Side-chain changes in a nanobody against a DUF3456 domain-containing protein

The target was a DUF3456 domain-containing protein from Lymnaeoidea, possibly one domain of it.

Target sequence: MNCKVVIILFLVNFTVMHAQRKKDLNEEELAKLKEQTGIDPNEVSDDAIILSPPKLTEEDEGSKFMPEAYRCDACRSMSYLFVQKFTKAEVKKKGAKLSYVEILETVEELCHDEFKEIGVKNVLGHNRFSGPGLNTAQMSGMVDAGGVWKNRMQKLCEELVGEFEEDGIYAMWDDPEMSFEADLCSSYCRNQRRANTEL

Starting nanobody, numbered sequentially along the chain: QVQLVETGGGSVQAGDSLTLSCAASERLSNINILGWYRQVPGKEREPVAALNVATGATNYADSVEGRFTISRDNAKNTMYLRMSSLKPEDTAVYYCAALVEVAPDIAILYWGQGTQVTVSS

Computed backbone of the complex, before any changes:
Amino acid sequence: MNCKVVIILFLVNFTVMHAQRKKDLNEEELAKLKEQTGIDPNEVSDDAIILSPPKLTEEDEGSKFMPEAYRCDACRSMSYLFVQKFTKAEVKKKGAKLSYVEILETVEELCHDEFKEIGVKNVLGHNRFSGPGLNTAQMSGMVDAGGVWKNRMQKLCEELVGEFEEDGIYAMWDDPEMSFEADLCSSYCRNQRRANTEL
Amino acid sequence: QVQLVETGGGSVQAGDSLTLSCAASERLSNINILGWYRQVPGKEREPVAALNVATGATNYADSVEGRFTISRDNAKNTMYLRMSSLKPEDTAVYYCAALVEVAPDIAILYWGQGTQVTVSS
Repeated sequence: MNCKVVIILFLVNFTVMHAQRKKDLNEEELAKLKEQTGIDPNEVSDDAIILSPPKLTEEDEGSKFMPEAYRCDACRSMSYLFVQKFTKAEVKKKGAKLSYVEILETVEELCHDEFKEIGVKNVLGHNRFSGPGLNTAQMSGMVDAGGVWKNRMQKLCEELVGEFEEDGIYAMWDDPEMSFEADLCSSYCRNQRRANTEL
Repeated sequence: QVQLVETGGGSVQAGDSLTLSCAASERLSNINILGWYRQVPGKEREPVAALNVATGATNYADSVEGRFTISRDNAKNTMYLRMSSLKPEDTAVYYCAALVEVAPDIAILYWGQGTQVTVSS
């Protein structure tokens, strides 16, 4: 199955959607497509998806900390990364539990990770956090993955460590009676649940 | 993760030329689109130039067409922006960008930290 994607470094702000089908573009937008990409619109199927970067707010671009709108999803992505790191570390030990020192090293390694492919994507007209383990990462769109998101993830990791401590996070993950993501991220995701209720 | 480092910025007079460089931590053949953006404080970043790595096709913002040229050197993992006939309105922080397709409908846009270009009248 071939899904043609036209990836555009946007030169003009005519459209706020991050992904559009070619057939939904007017003549001016098609002319801009050819100008911006060098791609002949007649060589692209009507169902081809055109990607553009999300429009970031001043807070999105400038804040040293994770903006409030993204804190829940960022924590959920962090919980997924913790699962990956702890699982990998235990596999290296043939399933044995980590020592205290190994827990500290594993958590420190995660907090200084590169946080690949983390950033903001426009999903259905709204800026959403995109990162490993999230459904938003699997949705069509272009992720703005500037260096600020890495630092924000590091600070969020440090906040979680400050709240629960490294061995507390490991114990939470290791406890079969706990829901790791939900328990780790409860304070971060509480506001999101209230927002949904008020719709 | 693609890391990008811009160099070559500086202060020049109107009418002068300047060439910016962007070193990538990845082979350029692993990147789908190479580009340059610029930003004046208080305004949104705006695209300046882009290069499709597979086809070699280029495009430019109207304001720089005919004056700026994007190019690359695959052996050095470096792309360039040659700017000629510079105007005071070209004063901005210039960012290089790399777009990587990770799925048919999902792409990731990486940025450098930027380099200042100042054009005095």

All structures and outcomes below were computed rather than measured, and real binding may differ.

1. Mutant L109→F/Y110→Q behaved in the prediction as a compromised binder. Both positions lay in CDR3. Like the leucine, F109 packed against target M142 and made backbone hydrogen bonds to target V143 and A145. Y110 had rested on target A145, but the glutamine only grazed A145 and G146. Losing the ring's packing surface may have been the cost, although the two changes were not separated. The starting sequence remained the working design.

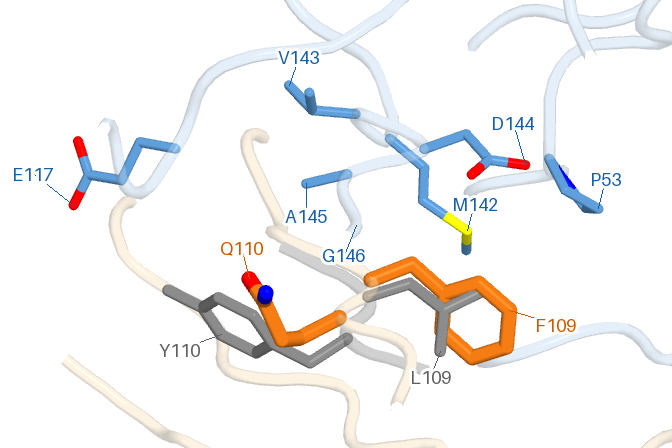
L109→F/Y110→Q near target M142, V143, A145 and G146, with old side chains in gray, new ones in orange and target residues in blue. Here and below, any dashes link polar atoms that lie close in one sampled model; the text goes by what most predictions agree on, which may be fewer bonds.

2. E101→M presumably made the binder superior to the working design. This CDR3 glutamate had only brushed target V5, and the methionine lay just as lightly against target I8 and L51. The pose shifted, however: binder I33 and A97 gained packing on target F10 as binder P47 lost it, and binder A50 reached target L11. Removing a charge from these nonpolar surroundings may have allowed the nanobody to settle more favorably. The change was carried forward.

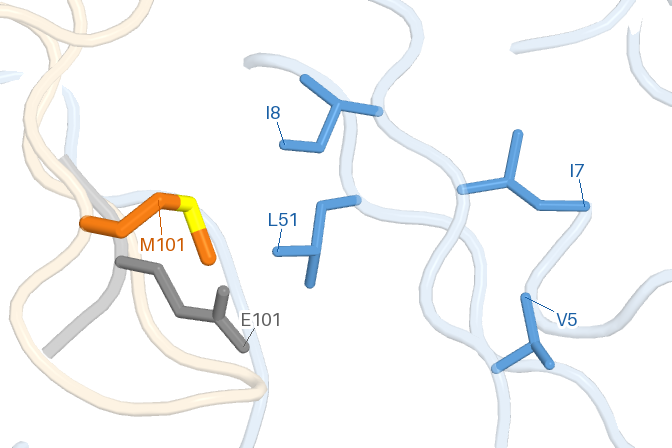
E101→M beside target V5, I7, I8 and L51.

3. G35→K/L99→V appeared detrimental to predicted binding, and the pair was dropped. G35, in CDR1, had been in faint contact with target F10, whereas the lysine found no consistent partner. L99, in CDR3, had packed against target I8 and M142, but the valine merely skimmed target L51. The nanobody adopted a different pose altogether. A long, charged side chain may have been hard to accommodate near F10, though the shortening at 99 could also have contributed.

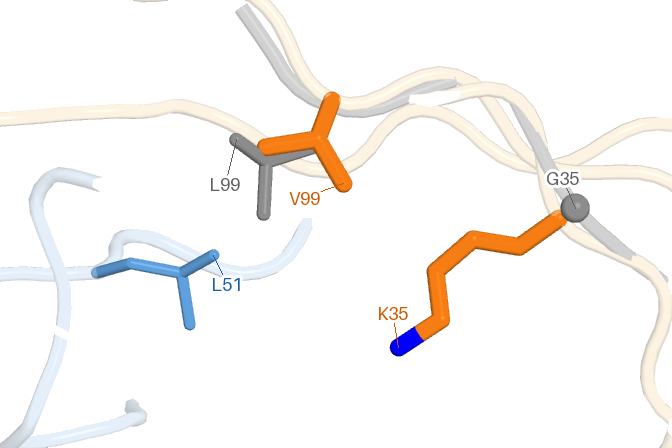
G35→K/L99→V with target L51, the old binder overlaid on the new pose.

4. For the A50→V/I106→T mutant, predicted affinity fell steeply relative to the working design. A50, in CDR2, had packed on target F10 and L11, and I106, in CDR3, on target Q138 and M139. The mutant could not be placed reliably on the target, so there were no new contacts to interpret. Valine may have crowded the first site, or threonine may have been too polar for the second. Neither change was kept.

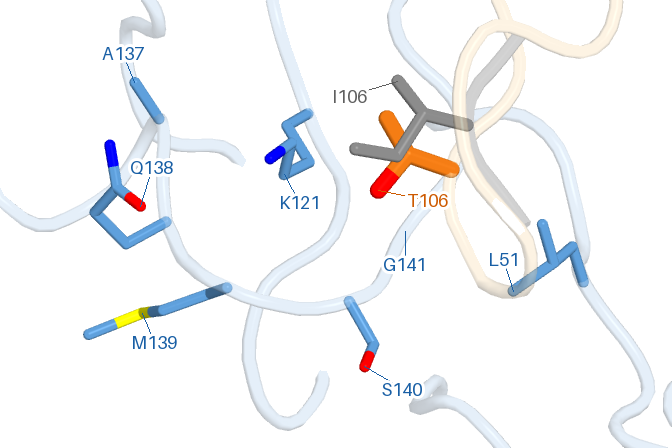
I106→T among target K121, A137, Q138, M139 and neighboring residues.

5. I33→V/I106→L rendered the binder far less sticky toward the target in the model. I33, in CDR1, had rested against target I8 and F10, and I106 against target Q138 and M139. Again no dependable pose emerged. Both changes were chemically mild, one removing a carbon and the other moving a branch point, so side-chain shape may have mattered at one or both sites. The working design stayed as it was.

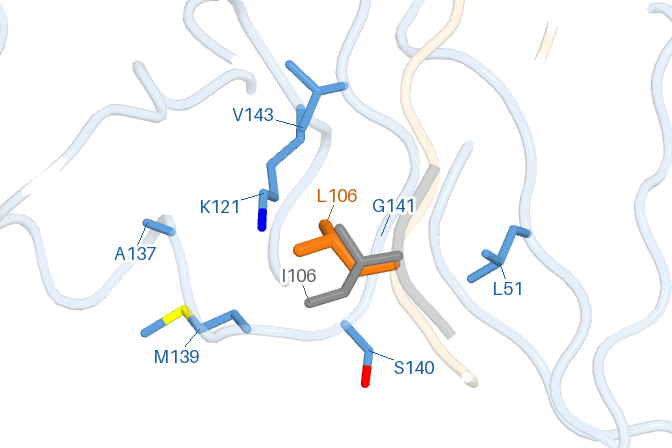
I106→L near target L51, K121, M139 and V143.

6. For the L99→I/I108→A mutant, the computed strength of binding grew. Isoleucine at 99 preserved the leucine's packing on target I8 and M142 and added target F10. Elsewhere in CDR3, alanine at 108 gave up the isoleucine's packing on target E117 and only grazed V143, while binder L109 lost contact with target F10. A better fit of I99 to the hydrophobic patch was a plausible explanation, but neither change was tested alone. Both entered the working design.

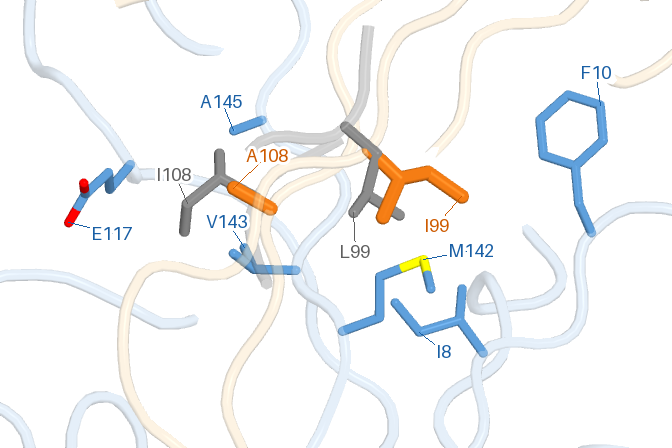
L99→I/I108→A with target I8, F10, E117, M142 and V143.

7. Mutant I106→Y/L109→V was predicted to behave as a weakened binder and was set aside. The tyrosine left target Q138 and M139, packed on K121 and V143, and formed a hydrogen bond to the backbone of E117. V109 retained the backbone bonds and the packing on target M142 and D144, but no longer reached P53. The pose also shifted. The new hydrogen bond apparently did not make up for the rearranged packing.

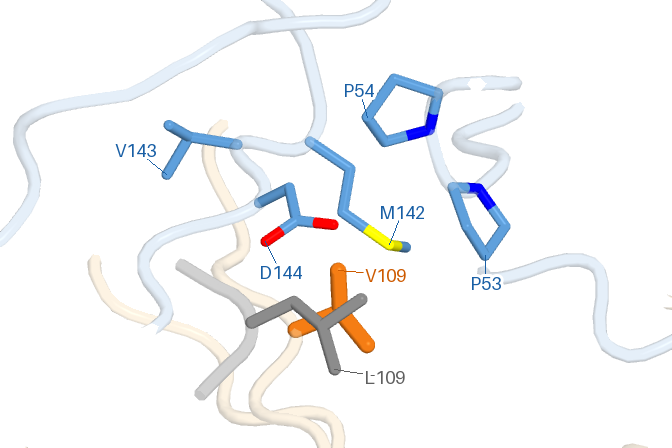
L109→V against target P53, M142, V143 and D144.

8. A50→D/A107→F presumably left the binder greatly inferior to the working design. D50 hydrogen-bonded to the backbone of target L11 and V12 and packed on both, but lost the alanine's contact with F10. In CDR3, F107 kept the backbone bonds to target G141 and V143 and extended its packing from M142 to I7, L9 and L51. The pose moved, parting binder M101 from target I8 and breaking the hydrogen bond from binder D105 to target S140. The added contacts may have come at the price of burying a charge or wedging in a ring. Both changes were discarded.

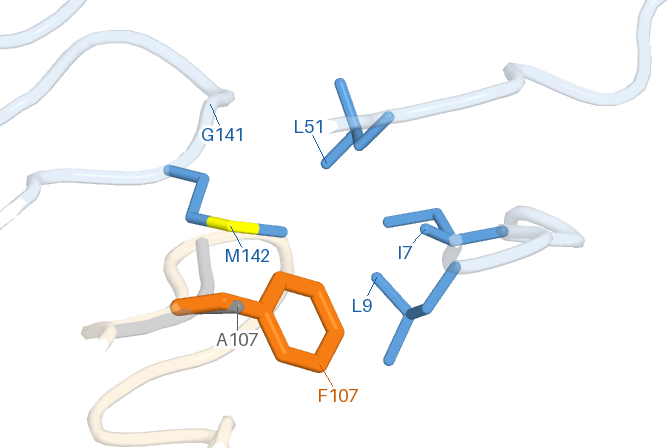
A107→F among target I7, L9, L51, G141 and M142.

9. P104→Y/I106→P appeared severely detrimental to modelled binding. P104, in CDR3, had scarcely met target V6, while I106 had packed on target Q138 and M139. No trustworthy pose was found for the mutant. Proline restricts the backbone, so removing one and introducing another may have distorted the stretch where binder D105 and A107 paired with the target strand. The working design was retained.

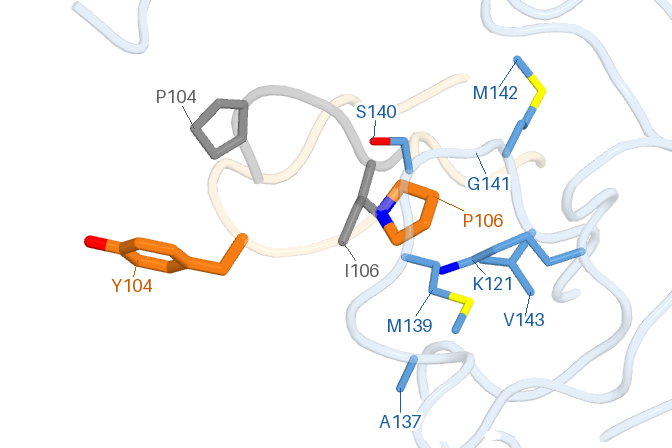
P104→Y/I106→P near target M139, S140, G141 and V143, with the mutant overlaid on the earlier design's pose.

10. For the N59→Q mutant, predicted affinity stayed about level. The CDR2 asparagine had packed on target L11 and Q36 and hydrogen-bonded to the Q36 backbone. The longer glutamine kept the packing but lost the bond, which suggested that this bond contributed little. N59 stayed in the working design.

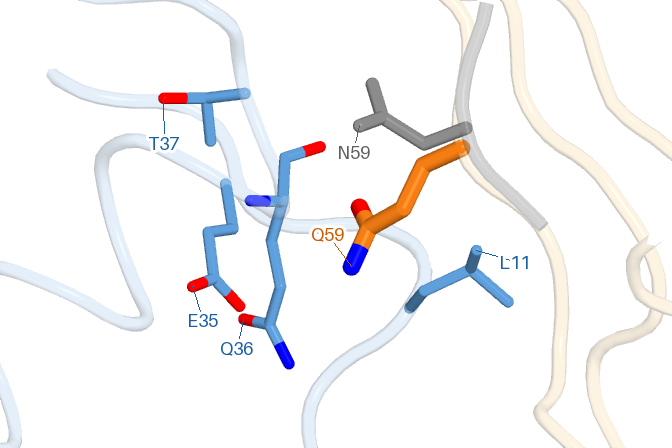
N59→Q beside target L11, E35, Q36 and T37.

11. P104→A/I106→F made the modelled binder less sticky toward the target, and the pair was not adopted. The alanine, like the proline, made only glancing contact with target V6. The phenylalanine exchanged target Q138 and M139 for K121 and V143, much as tyrosine had, and binder L109 lost its packing on target P53. The ring may have fitted poorly at 106, although the loss of proline's rigidity could not be excluded.

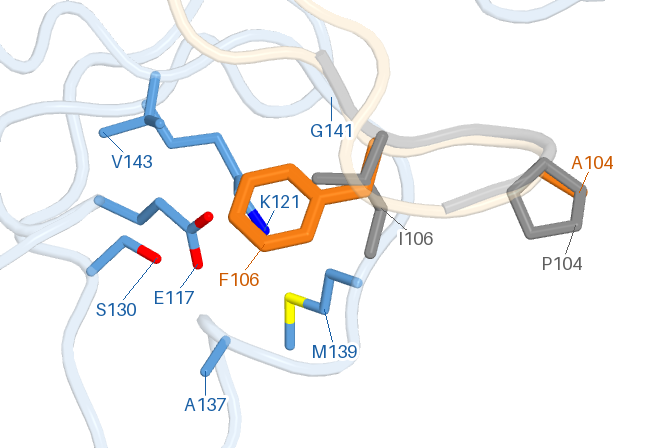
P104→A/I106→F with target K121, A137, M139 and V143.

12. For the D105→L/Y110→W mutant, the expected strength of binding persisted with little difference. L105 lost the aspartate's hydrogen bond to target S140, but packed on S140 and I49 and kept the backbone bond to G141. W110 rested on target A145 as the tyrosine had. Binder T55 gained a hydrogen bond to the backbone of target T37, while binder L109 lost contact with target P53. These gains and losses may have balanced, and the working design was unchanged.

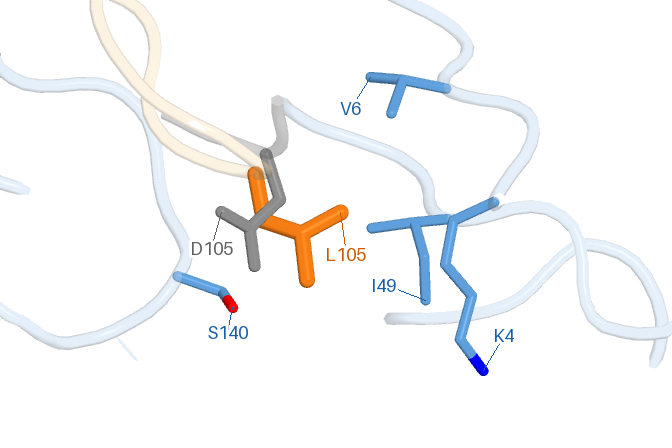
D105→L near target K4, V6, I49 and S140.

13. Mutant I106→F/L109→I behaved as a poorer binder in the calculation. F106 left target Q138 and M139 and packed only on K121. I109 reproduced the leucine's contacts with target P53, M142 and D144, along with its backbone bonds. The pose shifted, and binder T55 again bonded to the backbone of target T37. Since every mutant with a ring at 106 had lost ground, the phenylalanine was the likelier cause, though it was never tested alone. Neither change was kept.

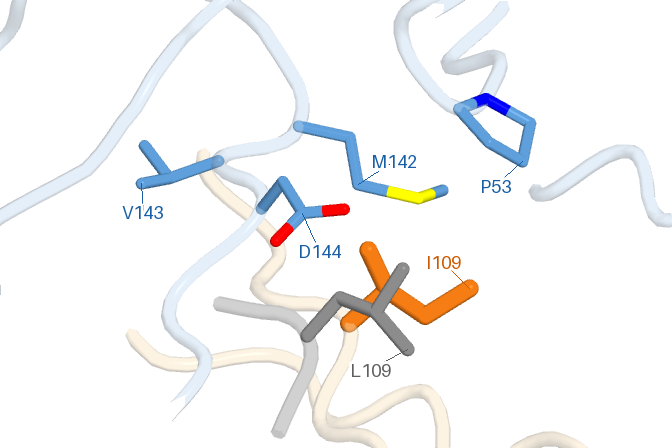
L109→I against target P53, M142, V143 and D144.

14. N59→G/I99→T presumably left the binder on par with the working design. Glycine gave up the packing and hydrogen bond at target Q36 and only brushed L11. T99 still packed on target F10 and M142 but lost I8. The contacts did not explain why these losses cost so little, but evidently neither original side chain was indispensable in the model. N59 and I99 were retained.

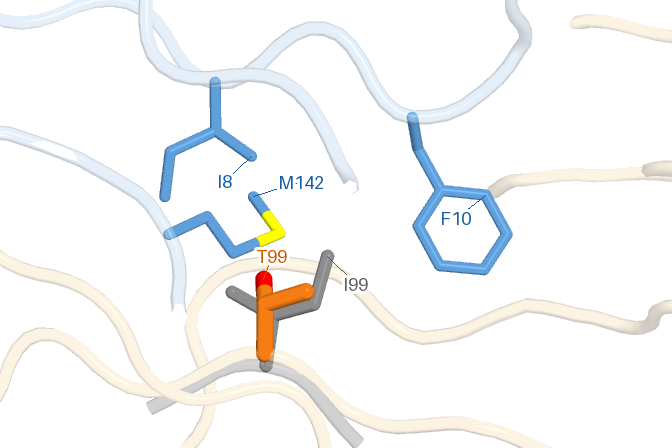
I99→T with target I8, F10 and M142.

15. I106→V/A108→L appeared beneficial to predicted binding. V106 traded the isoleucine's packing on target Q138 and M139 for light contact with target L51, K121 and the stretch from A137 to G141. L108 packed on target E117 and V143, where alanine had barely reached V143. Binder N59 gained a hydrogen bond to the backbone of target T37 and binder Y110 gained packing on target G146, while binder V102 lost contact with target E117. A compact residue at 106 may have complemented a larger one at 108, since the two side chains project from the same face of a strand. Both changes were carried forward.

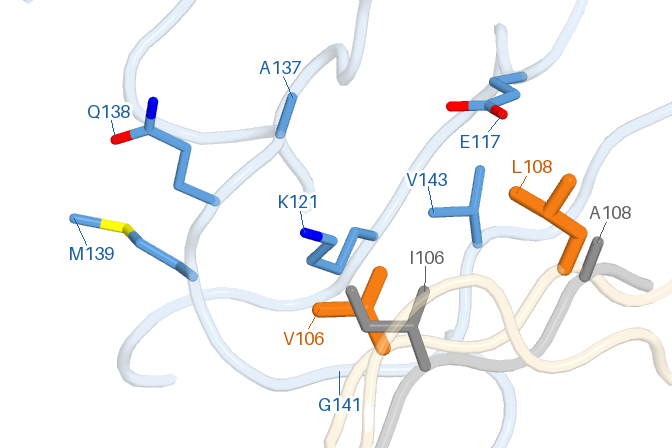
I106→V/A108→L among target E117, K121, Q138, M139 and V143.

The best design overall carried L99→I/E101→M/I106→V/I108→L relative to the start. It was predicted to bind far better than the starting nanobody, and its interface was modelled with confidence.

Final sequence: QVQLVETGGGSVQAGDSLTLSCAASERLSNINILGWYRQVPGKEREPVAALNVATGATNYADSVEGRFTISRDNAKNTMYLRMSSLKPEDTAVYYCAAIVMVAPDVALLYWGQGTQVTVSS

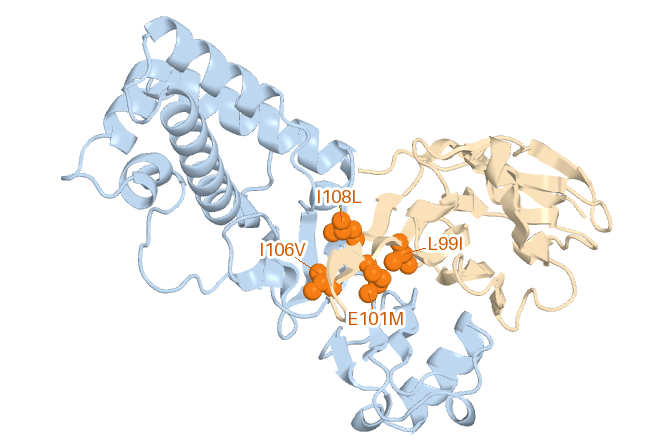
The whole final complex, with the target in pale blue, the binder in pale orange and side chains that differ from the start as orange spheres.

The predictions favored a binder whose CDR3 ran alongside the target's G141–A145 segment, with backbone hydrogen bonds from binder positions 105, 107 and 109. Nonpolar side chains surrounded this pairing: binder I99 on target I8 and M142, L108 on target E117 and V143, and L109 on target P53 and M142. An aromatic residue at binder 110 covered target A145, and binder W111 hydrogen-bonded to target D144. The framework supplied a further surface, with binder Y37 and P47 on target F10, salt bridges from binder E44 and D62 to target K55 and K34, and backbone bonds from binder Y60 and D62 to the target's E35–G38 stretch.

Methionine in place of glutamate at binder 101 was the only predicted gain traceable to a single change. Position 106 fared best with valine or isoleucine, while 59, 99, 105 and 108 allowed some variety. The predictions argued against a ring or proline at 106, replacing L109, enlarging A50 or A107, and placing a charge at 35 or 50 near target F10 and L11, although each of these cautions rested on paired changes.